Student: The target is the tellurite resistance protein TerB from Aquisphaera, or possibly one domain of it. The site is mostly helical, with hydrophobic side chains lying beside several arginines.

The target sequence is: MGFFNALKRVLTHEGRKEADDDATRRIRDLWGLDEEEPGASPSATVGADASAYDRSQWQKRLQRIVDELPESRPRWADLMQDAHALHLEPAWLHERHLEALALLVRRAVADRVFSEQEHRRIDLARDLMNIPEEEAVKVLHDIVAEAEAVFGAPIKDEG

The starting design, a minibinder of 63 residues, is: NRRRFRRFRFNGSGDALQDLLAAMYEAAIIAENPPLYLDSEEEAREFAEYMEELRRAYRRLRQ

Predicted structure:
Amino acid sequence: MGFFNALKRVLTHEGRKEADDDATRRIRDLWGLDEEEPGASPSATVGADASAYDRSQWQKRLQRIVDELPESRPRWADLMQDAHALHLEPAWLHERHLEALALLVRRAVADRVFSEQEHRRIDLARDLMNIPEEEAVKVLHDIVAEAEAVFGAPIKDEG
Amino acid sequence: NRRRFRRFRFNGSGDALQDLLAAMYEAAIIAENPPLYLDSEEEAREFAEYMEELRRAYRRLRQ
Repeated sequence: MGFFNALKRVLTHEGRKEADDDATRRIRDLWGLDEEEPGASPSATVGADASAYDRSQWQKRLQRIVDELPESRPRWADLMQDAHALHLEPAWLHERHLEALALLVRRAVADRVFSEQEHRRIDLARDLMNIPEEEAVKVLHDIVAEAEAVFGAPIKDEG
Repeated sequence: NRRRFRRFRFNGSGDALQDLLAAMYEAAIIAENPPLYLDSEEEAREFAEYMEELRRAYRRLRQ
């Protein structure tokens, strides 16, 4: 949802000044100057305390590991041990896993080609995160449709 | 190239607009999720400059 809005702002003239400011502000928000975007996207950390910070840092590690599979696979066990130590609930973990998969798929199709290597990376990520095949297929289908709408052209599937 | 975004370069190898849209699509992923992809103030500054480069390239191609 917010992903398409950001891209739309970059691509269009109307409201361009607002889009320019929004992109810069989002980057500055990275450093904690103002991280809160009310109602903008799912489960941003709001009213942050030490627990919210720890969850945010864990999520950052999750995404980095997933993006660097298969080479990053040895780091998976430590990541999940830390999830246990932080008492991260299974439902919260599942939602973060689905978000990480979606971002992985978006990056995989970003150059309009969905390579065999990316197929394998996504399959390994799904297995590690215990995402049922039906849910993963839906994520893939929805994002490919999303990306093709943006590109105005089909994604070449090489896997 | 672990965490860094790919920089777009025109190299004459296809539809320039399609290549630019692909670069802008990936940039939007990062722009919506800066804590996941940007590790430092320097990287954030570099990314902001990159976004401006993409915006300028888009304006040129749209003319």

How does it sit on that site?

Tutor: All structures and binding effects here are computed, not measured, and may be mistaken. The binder's first helix runs past target Phe3, Leu11, Arg107, Arg112 and Phe151. The following loop meets target Lys60 and Arg64, and the second helix reaches Trp31. Each step is compared with the template, the best design up to then.

Student: The first step is Arg2Asn/Glu32Ser. Binder Arg2 rests against target Glu68, and Glu32 against Phe3 and Ala6. What happens?

Tutor: The pair is predicted to diminish binding. Asn2 only grazes target Glu68, Ser32 only grazes Phe4, and the binder moves. Both side chains are shorter and may lack the reach, though their effects cannot be separated.

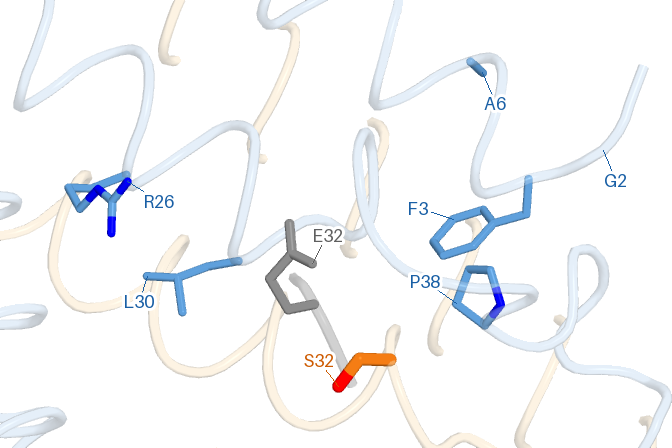
Glu32Ser near target Phe3 and Ala6, with the old side chain gray, the new one orange and target residues blue. The close-ups each come from a single predicted structure, whose polar contacts are dashed; the text goes by what most predictions agree on, which may be fewer bonds.

Student: What about Ala27Leu? Binder Ala27 has no lasting contact with the target.

Tutor: This variant is expected to be a weaker binder. Leu27 reaches target Trp31, but the binder repositions and its Leu36 leaves target Lys60. Accommodating the extra bulk may cost more than the new contact returns.

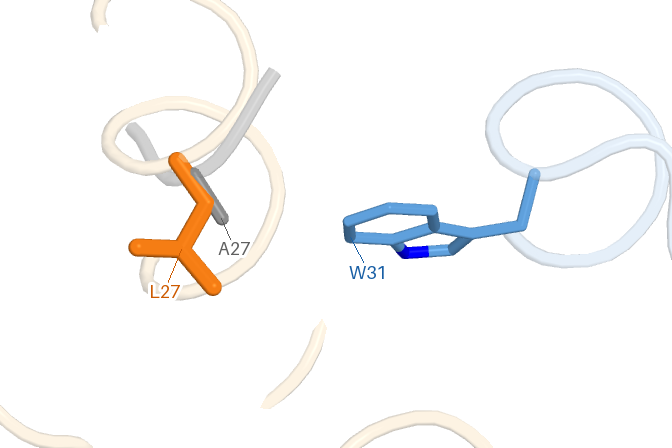
Ala27Leu beside target Trp31, with the old binder laid onto the new pose.

Student: And Tyr25Met? Binder Tyr25 lies among target Phe3, Arg106, Ala110, Ala147, Val150 and Phe151, and hydrogen-bonds to Glu146.

Tutor: It is predicted to destabilize the complex. Met25 keeps target Ala110, Ala147, Val150 and Phe151, but loses Phe3, Arg106 and the hydrogen bond. This pocket seems to suit a broad ring with a polar tip, and methionine offers neither.

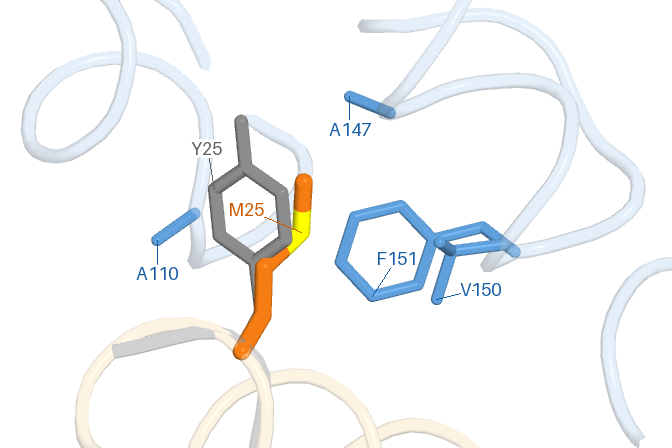
Tyr25Met among target Ala110, Ala147, Val150 and Phe151, with the old binder laid onto the new pose.

Student: Next is Ala31Glu/Ala44Leu. Binder Ala31 makes no steady contact, while Ala44 touches target Trp31.

Tutor: Together they are predicted to diminish binding sharply. The variant cannot be placed reliably, so there are no new contacts to read. A poorly placed charge or added bulk could be responsible, and this step alone cannot say which.

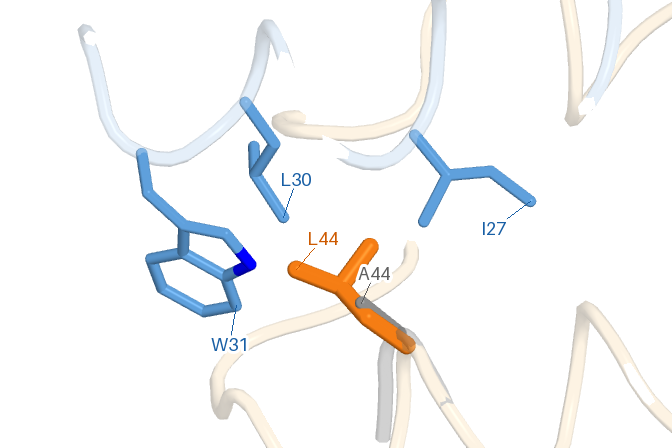
Ala44Leu near target Ile27, Leu30 and Trp31, with the variant laid onto the earlier design's pose.

Student: How does Glu41Tyr/Phe47Leu fare? Binder Glu41 contacts target Trp31, and Phe47 contacts Ile27.

Tutor: The pair is predicted to boost binding, and this design becomes the template. Tyr41 merely brushes target Leu33, Glu36 and Glu37, and Leu47 has no steady partner, so their own contacts explain little. The binder settles differently, bringing its Gln18 into a new hydrogen bond with target Arg112, Leu21 against Phe151, and Met24 against Leu7. That may be the benefit, but neither substitution can be credited alone.

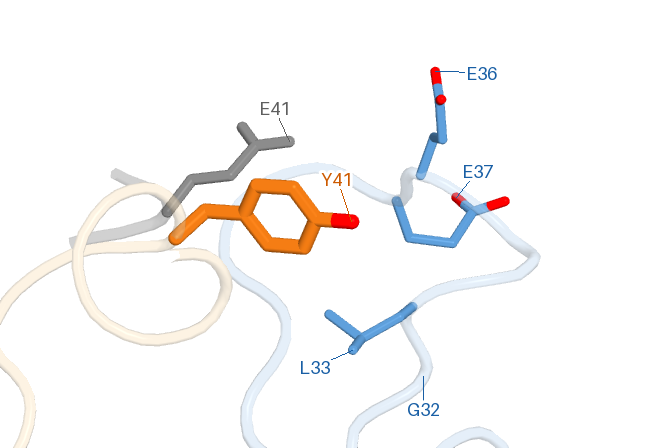
Glu41Tyr near target Leu33, Glu36 and Glu37, with the old binder laid onto the new pose.

Student: Then comes Ala28Met/Ile29Glu. In this template, binder Ala28 touches target Phe4, and Ile29 touches Phe4, Arg106 and Arg107.

Tutor: Expect a much weaker binder, with no dependable predicted arrangement. Glutamate might look suited to arginines, but isoleucine probably covers the nonpolar stems of their side chains. Methionine could also crowd position 28.

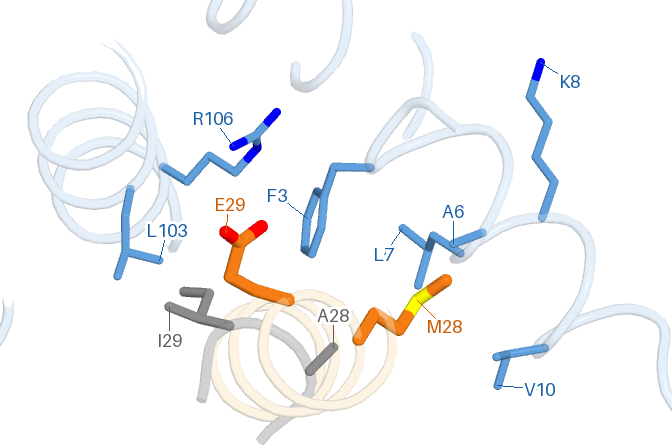
Ala28Met/Ile29Glu near target Phe3, Leu7, Leu103 and Arg106.

Student: What does Ala28Glu do at that same contact with target Phe4?

Tutor: It is predicted to destabilize the complex. Glu28 lies against target Phe3, while the binder shifts and loses the contacts of its Met24 with Leu11 and Ile29 with Phe4. A larger, charged residue probably fits poorly on this hydrophobic surface.

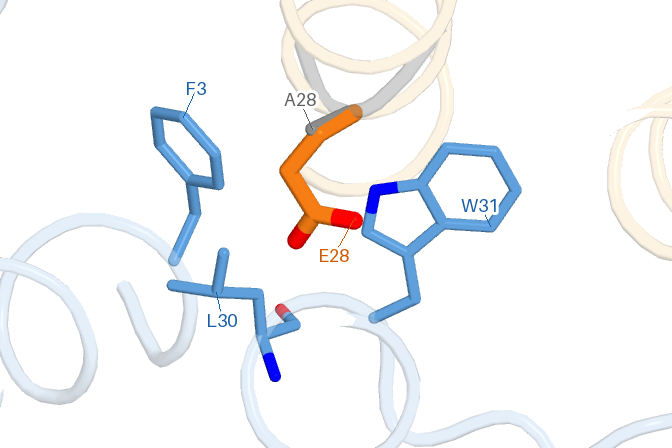
Ala28Glu near target Phe3, Leu30 and Trp31, with the old binder laid onto the new pose.

Student: Now Gln18Phe. Binder Gln18 rests against target Arg112, hydrogen-bonds to it through both backbone and side chain, and also bonds to the backbone of Phe151.

Tutor: A large drop in binding is predicted. Phe18 touches target Arg112 and Ala153, but all those hydrogen bonds disappear, and binder Tyr25 loses target Arg106. The rigid ring may be too bulky to let the backbone sit properly against Arg112.

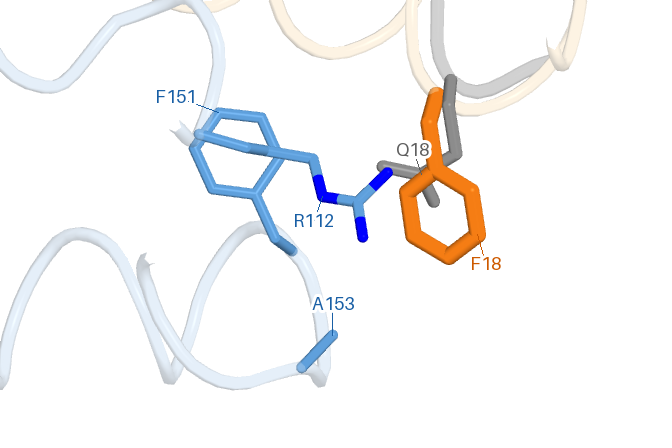
Gln18Phe beside target Arg112, Phe151 and Ala153.

Student: What about Tyr37Phe/Arg55Lys? Binder Tyr37, in the loop, contacts target Gln63 and Leu103, and Arg55 hydrogen-bonds to Thr24.

Tutor: These substitutions are predicted to diminish binding. Phe37 keeps the same partners, while Lys55 trades the hydrogen bond for contact with target Trp31. The binder also moves, and its Tyr58 no longer bonds to the backbone of target Leu11. The lost polar contacts may matter, though either substitution could be the cause.

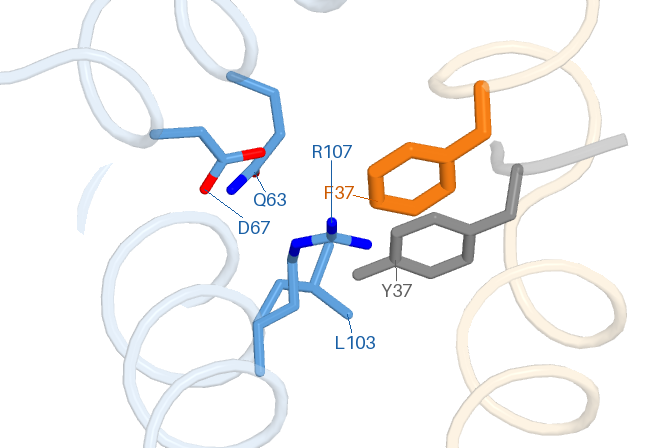
Tyr37Phe near target Gln63, Asp67, Leu103 and Arg107.

Student: And Glu52Ser/Tyr58Phe? Binder Glu52 skims target Thr24. Tyr58 touches Leu11 and Glu14, and hydrogen-bonds to the Leu11 backbone.

Tutor: The result is expected to be a weaker binder. Ser52 still skims target Thr24, and Phe58 keeps Leu11 but has no hydroxyl for the hydrogen bond. Binder Tyr25 also loses its bond to target Glu146. The missing hydroxyl is a plausible cause, although it is not isolated here.

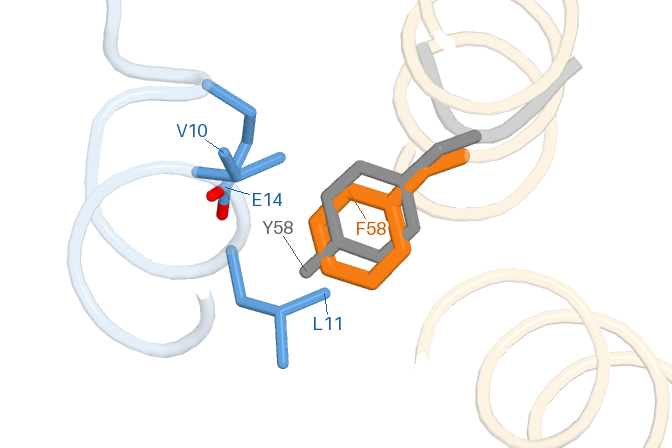
Tyr58Phe beside target Val10, Leu11 and Glu14.

Student: How about Ala22Ser? Binder Ala22 is only just in contact with target Ala110 and Phe151.

Tutor: This is predicted to stabilize the complex, so Ser22 joins the template. It hydrogen-bonds to target Arg112 and the backbone of Ala110. The binder adjusts, and its Gln18 gives up a side-chain bond to Arg112. Serine seems small enough to fit while satisfying polar groups that alanine cannot.

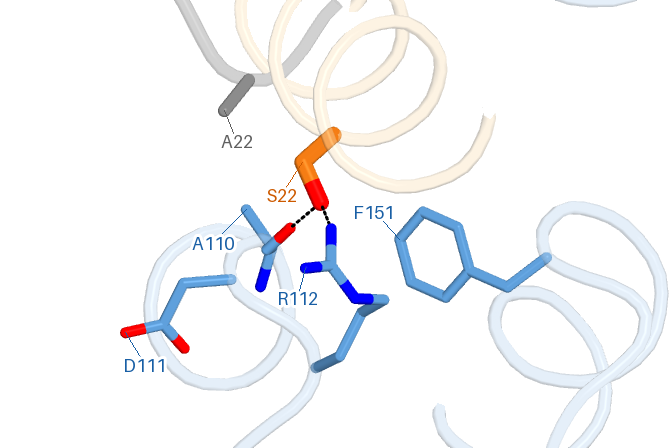
Ala22Ser beside target Ala110, Arg112 and Phe151.

Student: Next, Gln18Arg/Ile29Glu. Binder Gln18 still bonds to target Arg112 and the Phe151 backbone, and Ile29 lies along Arg106 and Arg107.

Tutor: The pair is predicted to destabilize the complex severely, and no trustworthy pose emerges. Arg18 would put a positive charge beside target Arg112. Ile29Glu has also appeared in an earlier large predicted loss, which makes it suspect, though both times it has a companion.

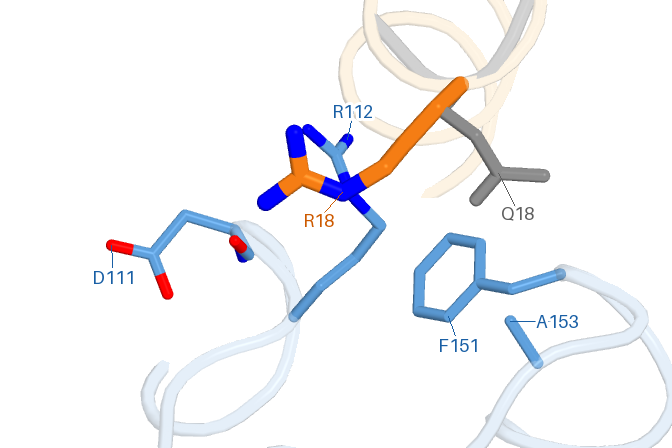
Gln18Arg near target Asp111, Arg112 and Phe151, with the variant laid onto the earlier design's pose.

Student: What happens with Glu32Pro? Binder Glu32 sits against target Phe3, near the end of the first helix.

Tutor: It is expected to be a far weaker binder, and its placement is uncertain. Proline lacks the backbone NH needed for helical hydrogen bonding, so it probably distorts the stretch that faces target Phe3.

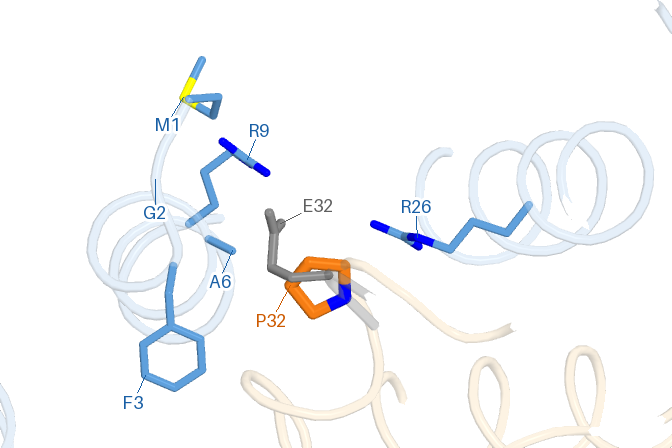
Glu32Pro near target Gly2, Phe3 and Ala6, with the variant laid onto the earlier design's pose.

Student: And Gln18Leu, replacing the binder glutamine that bonds to target Arg112 and the Phe151 backbone?

Tutor: Leucine is predicted to boost binding and is carried into the template. With some repositioning, Leu18 keeps the backbone hydrogen bond to target Arg112 and nestles against Arg112, Phe151 and Ala153. Nonpolar contact apparently outweighs the lost bond to Phe151. Leucine may fit where phenylalanine is too large, although that comparison comes from a template without Ser22.

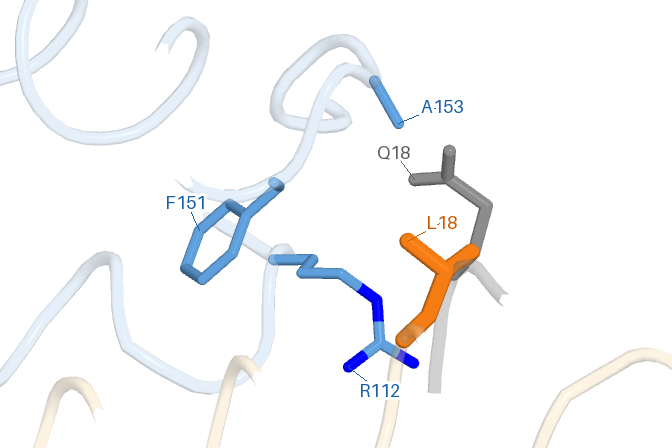
Gln18Leu beside target Arg112, Phe151 and Ala153.

Student: What about Ile29Thr? Binder Ile29 now touches target Phe3, Arg106 and Arg107.

Tutor: That substitution is predicted to diminish binding. Thr29 retains only target Arg106. It is branched like isoleucine but smaller and more polar, which suggests the position needs hydrophobic bulk. The glutamate variants agree with that reading.

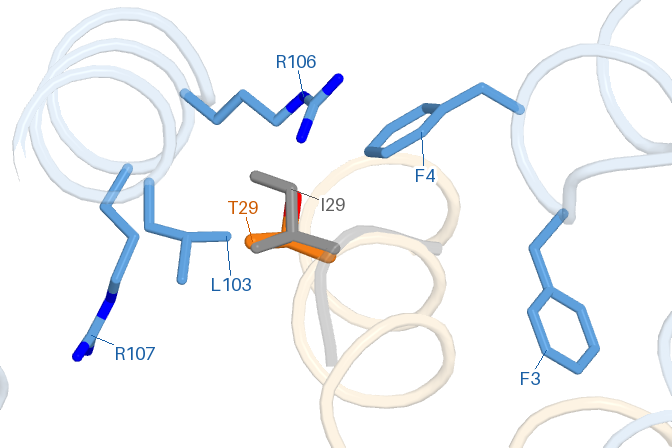
Ile29Thr near target Phe3, Arg106 and Arg107.

Student: Then Ser22Tyr/Glu32Tyr. Binder Ser22 bonds to target Ala110 and Arg112, and Glu32 contacts Phe3 and Ala6.

Tutor: A much weaker binder is expected, with no credible model of the complex. Tyrosine probably overfills the space that serine occupies and disrupts its hydrogen bonds, but Tyr32 could contribute too.

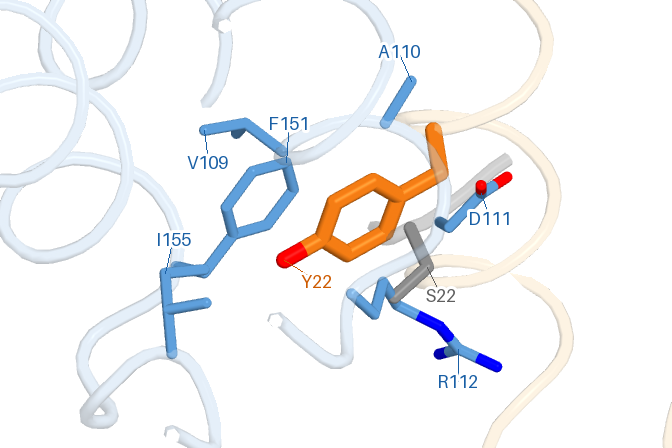
Ser22Tyr near target Ala110, Arg112 and Phe151.

Student: What does Ala44Leu do by itself? Binder Ala44 still touches target Trp31.

Tutor: Predicted binding is essentially unchanged, and the template keeps alanine. Leu44 touches the same tryptophan and finds no new partner. This tolerance points toward Ala31Glu as the trouble in the earlier pair, although the template has changed since.

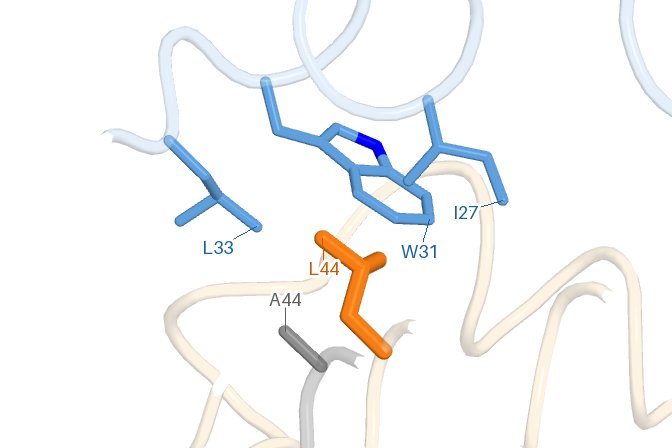
Ala44Leu near target Ile27, Trp31 and Leu33.

Student: And Ser22Ala/Pro35Asp? Binder Ser22 bonds to target Ala110 and Arg112, while Pro35 lightly touches Ser56 and Lys60.

Tutor: The combination is predicted to destabilize the complex. Ala22 touches target Arg112 and Phe151 without serine's hydrogen bonds, and Asp35 bonds to Ser43. The binder moves, and its Leu18 loses the backbone bond to Arg112. This fits the earlier predicted benefit of serine, though Asp35 may share responsibility.

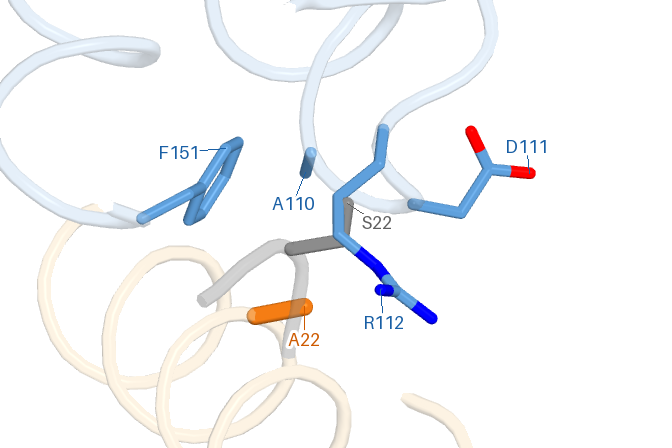
Ser22Ala beside target Ala110, Arg112 and Phe151.

Student: Which design comes out best overall?

Tutor: The one carrying Gln18Leu/Ala22Ser/Glu41Tyr/Phe47Leu. It is expected to be a far stronger binder than the start, and its interface is predicted with confidence.

Its sequence is: NRRRFRRFRFNGSGDALLDLLSAMYEAAIIAENPPLYLDSYEEARELAEYMEELRRAYRRLRQ

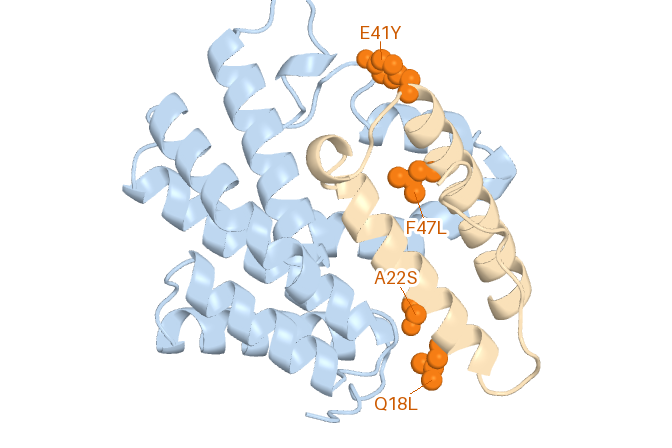
The whole final complex, with the target pale blue, the binder pale orange, and side chains that differ from the start as orange spheres.

Student: So what does this target want from a binder?

Tutor: The predictions favor an intact first helix carrying most of the interface. Binder Tyr25 fills the hydrophobic pocket by target Phe151 and hydrogen-bonds to Glu146. Near target Arg112, they favor a medium-sized aliphatic residue at binder position 18 and a small hydroxyl at 22. Toward target Phe3, they favor alanine at 28 and a hydrophobic side chain such as isoleucine at 29.

Binder Asp19 forms a salt bridge with target Arg112, and Asp39 with Lys60 and Arg64, though neither is varied here. Binder Tyr58 seems worth keeping against target Leu11, Tyr41 and Leu47 are supported only as a pair, and position 44 accepts alanine or leucine.

The predictions disfavor phenylalanine at 18, methionine at 25, leucine at 27, glutamate at 28, threonine at 29 and proline at 32. On evidence from paired substitutions only, they also argue against tyrosine at 22 and glutamate at 29 or 31.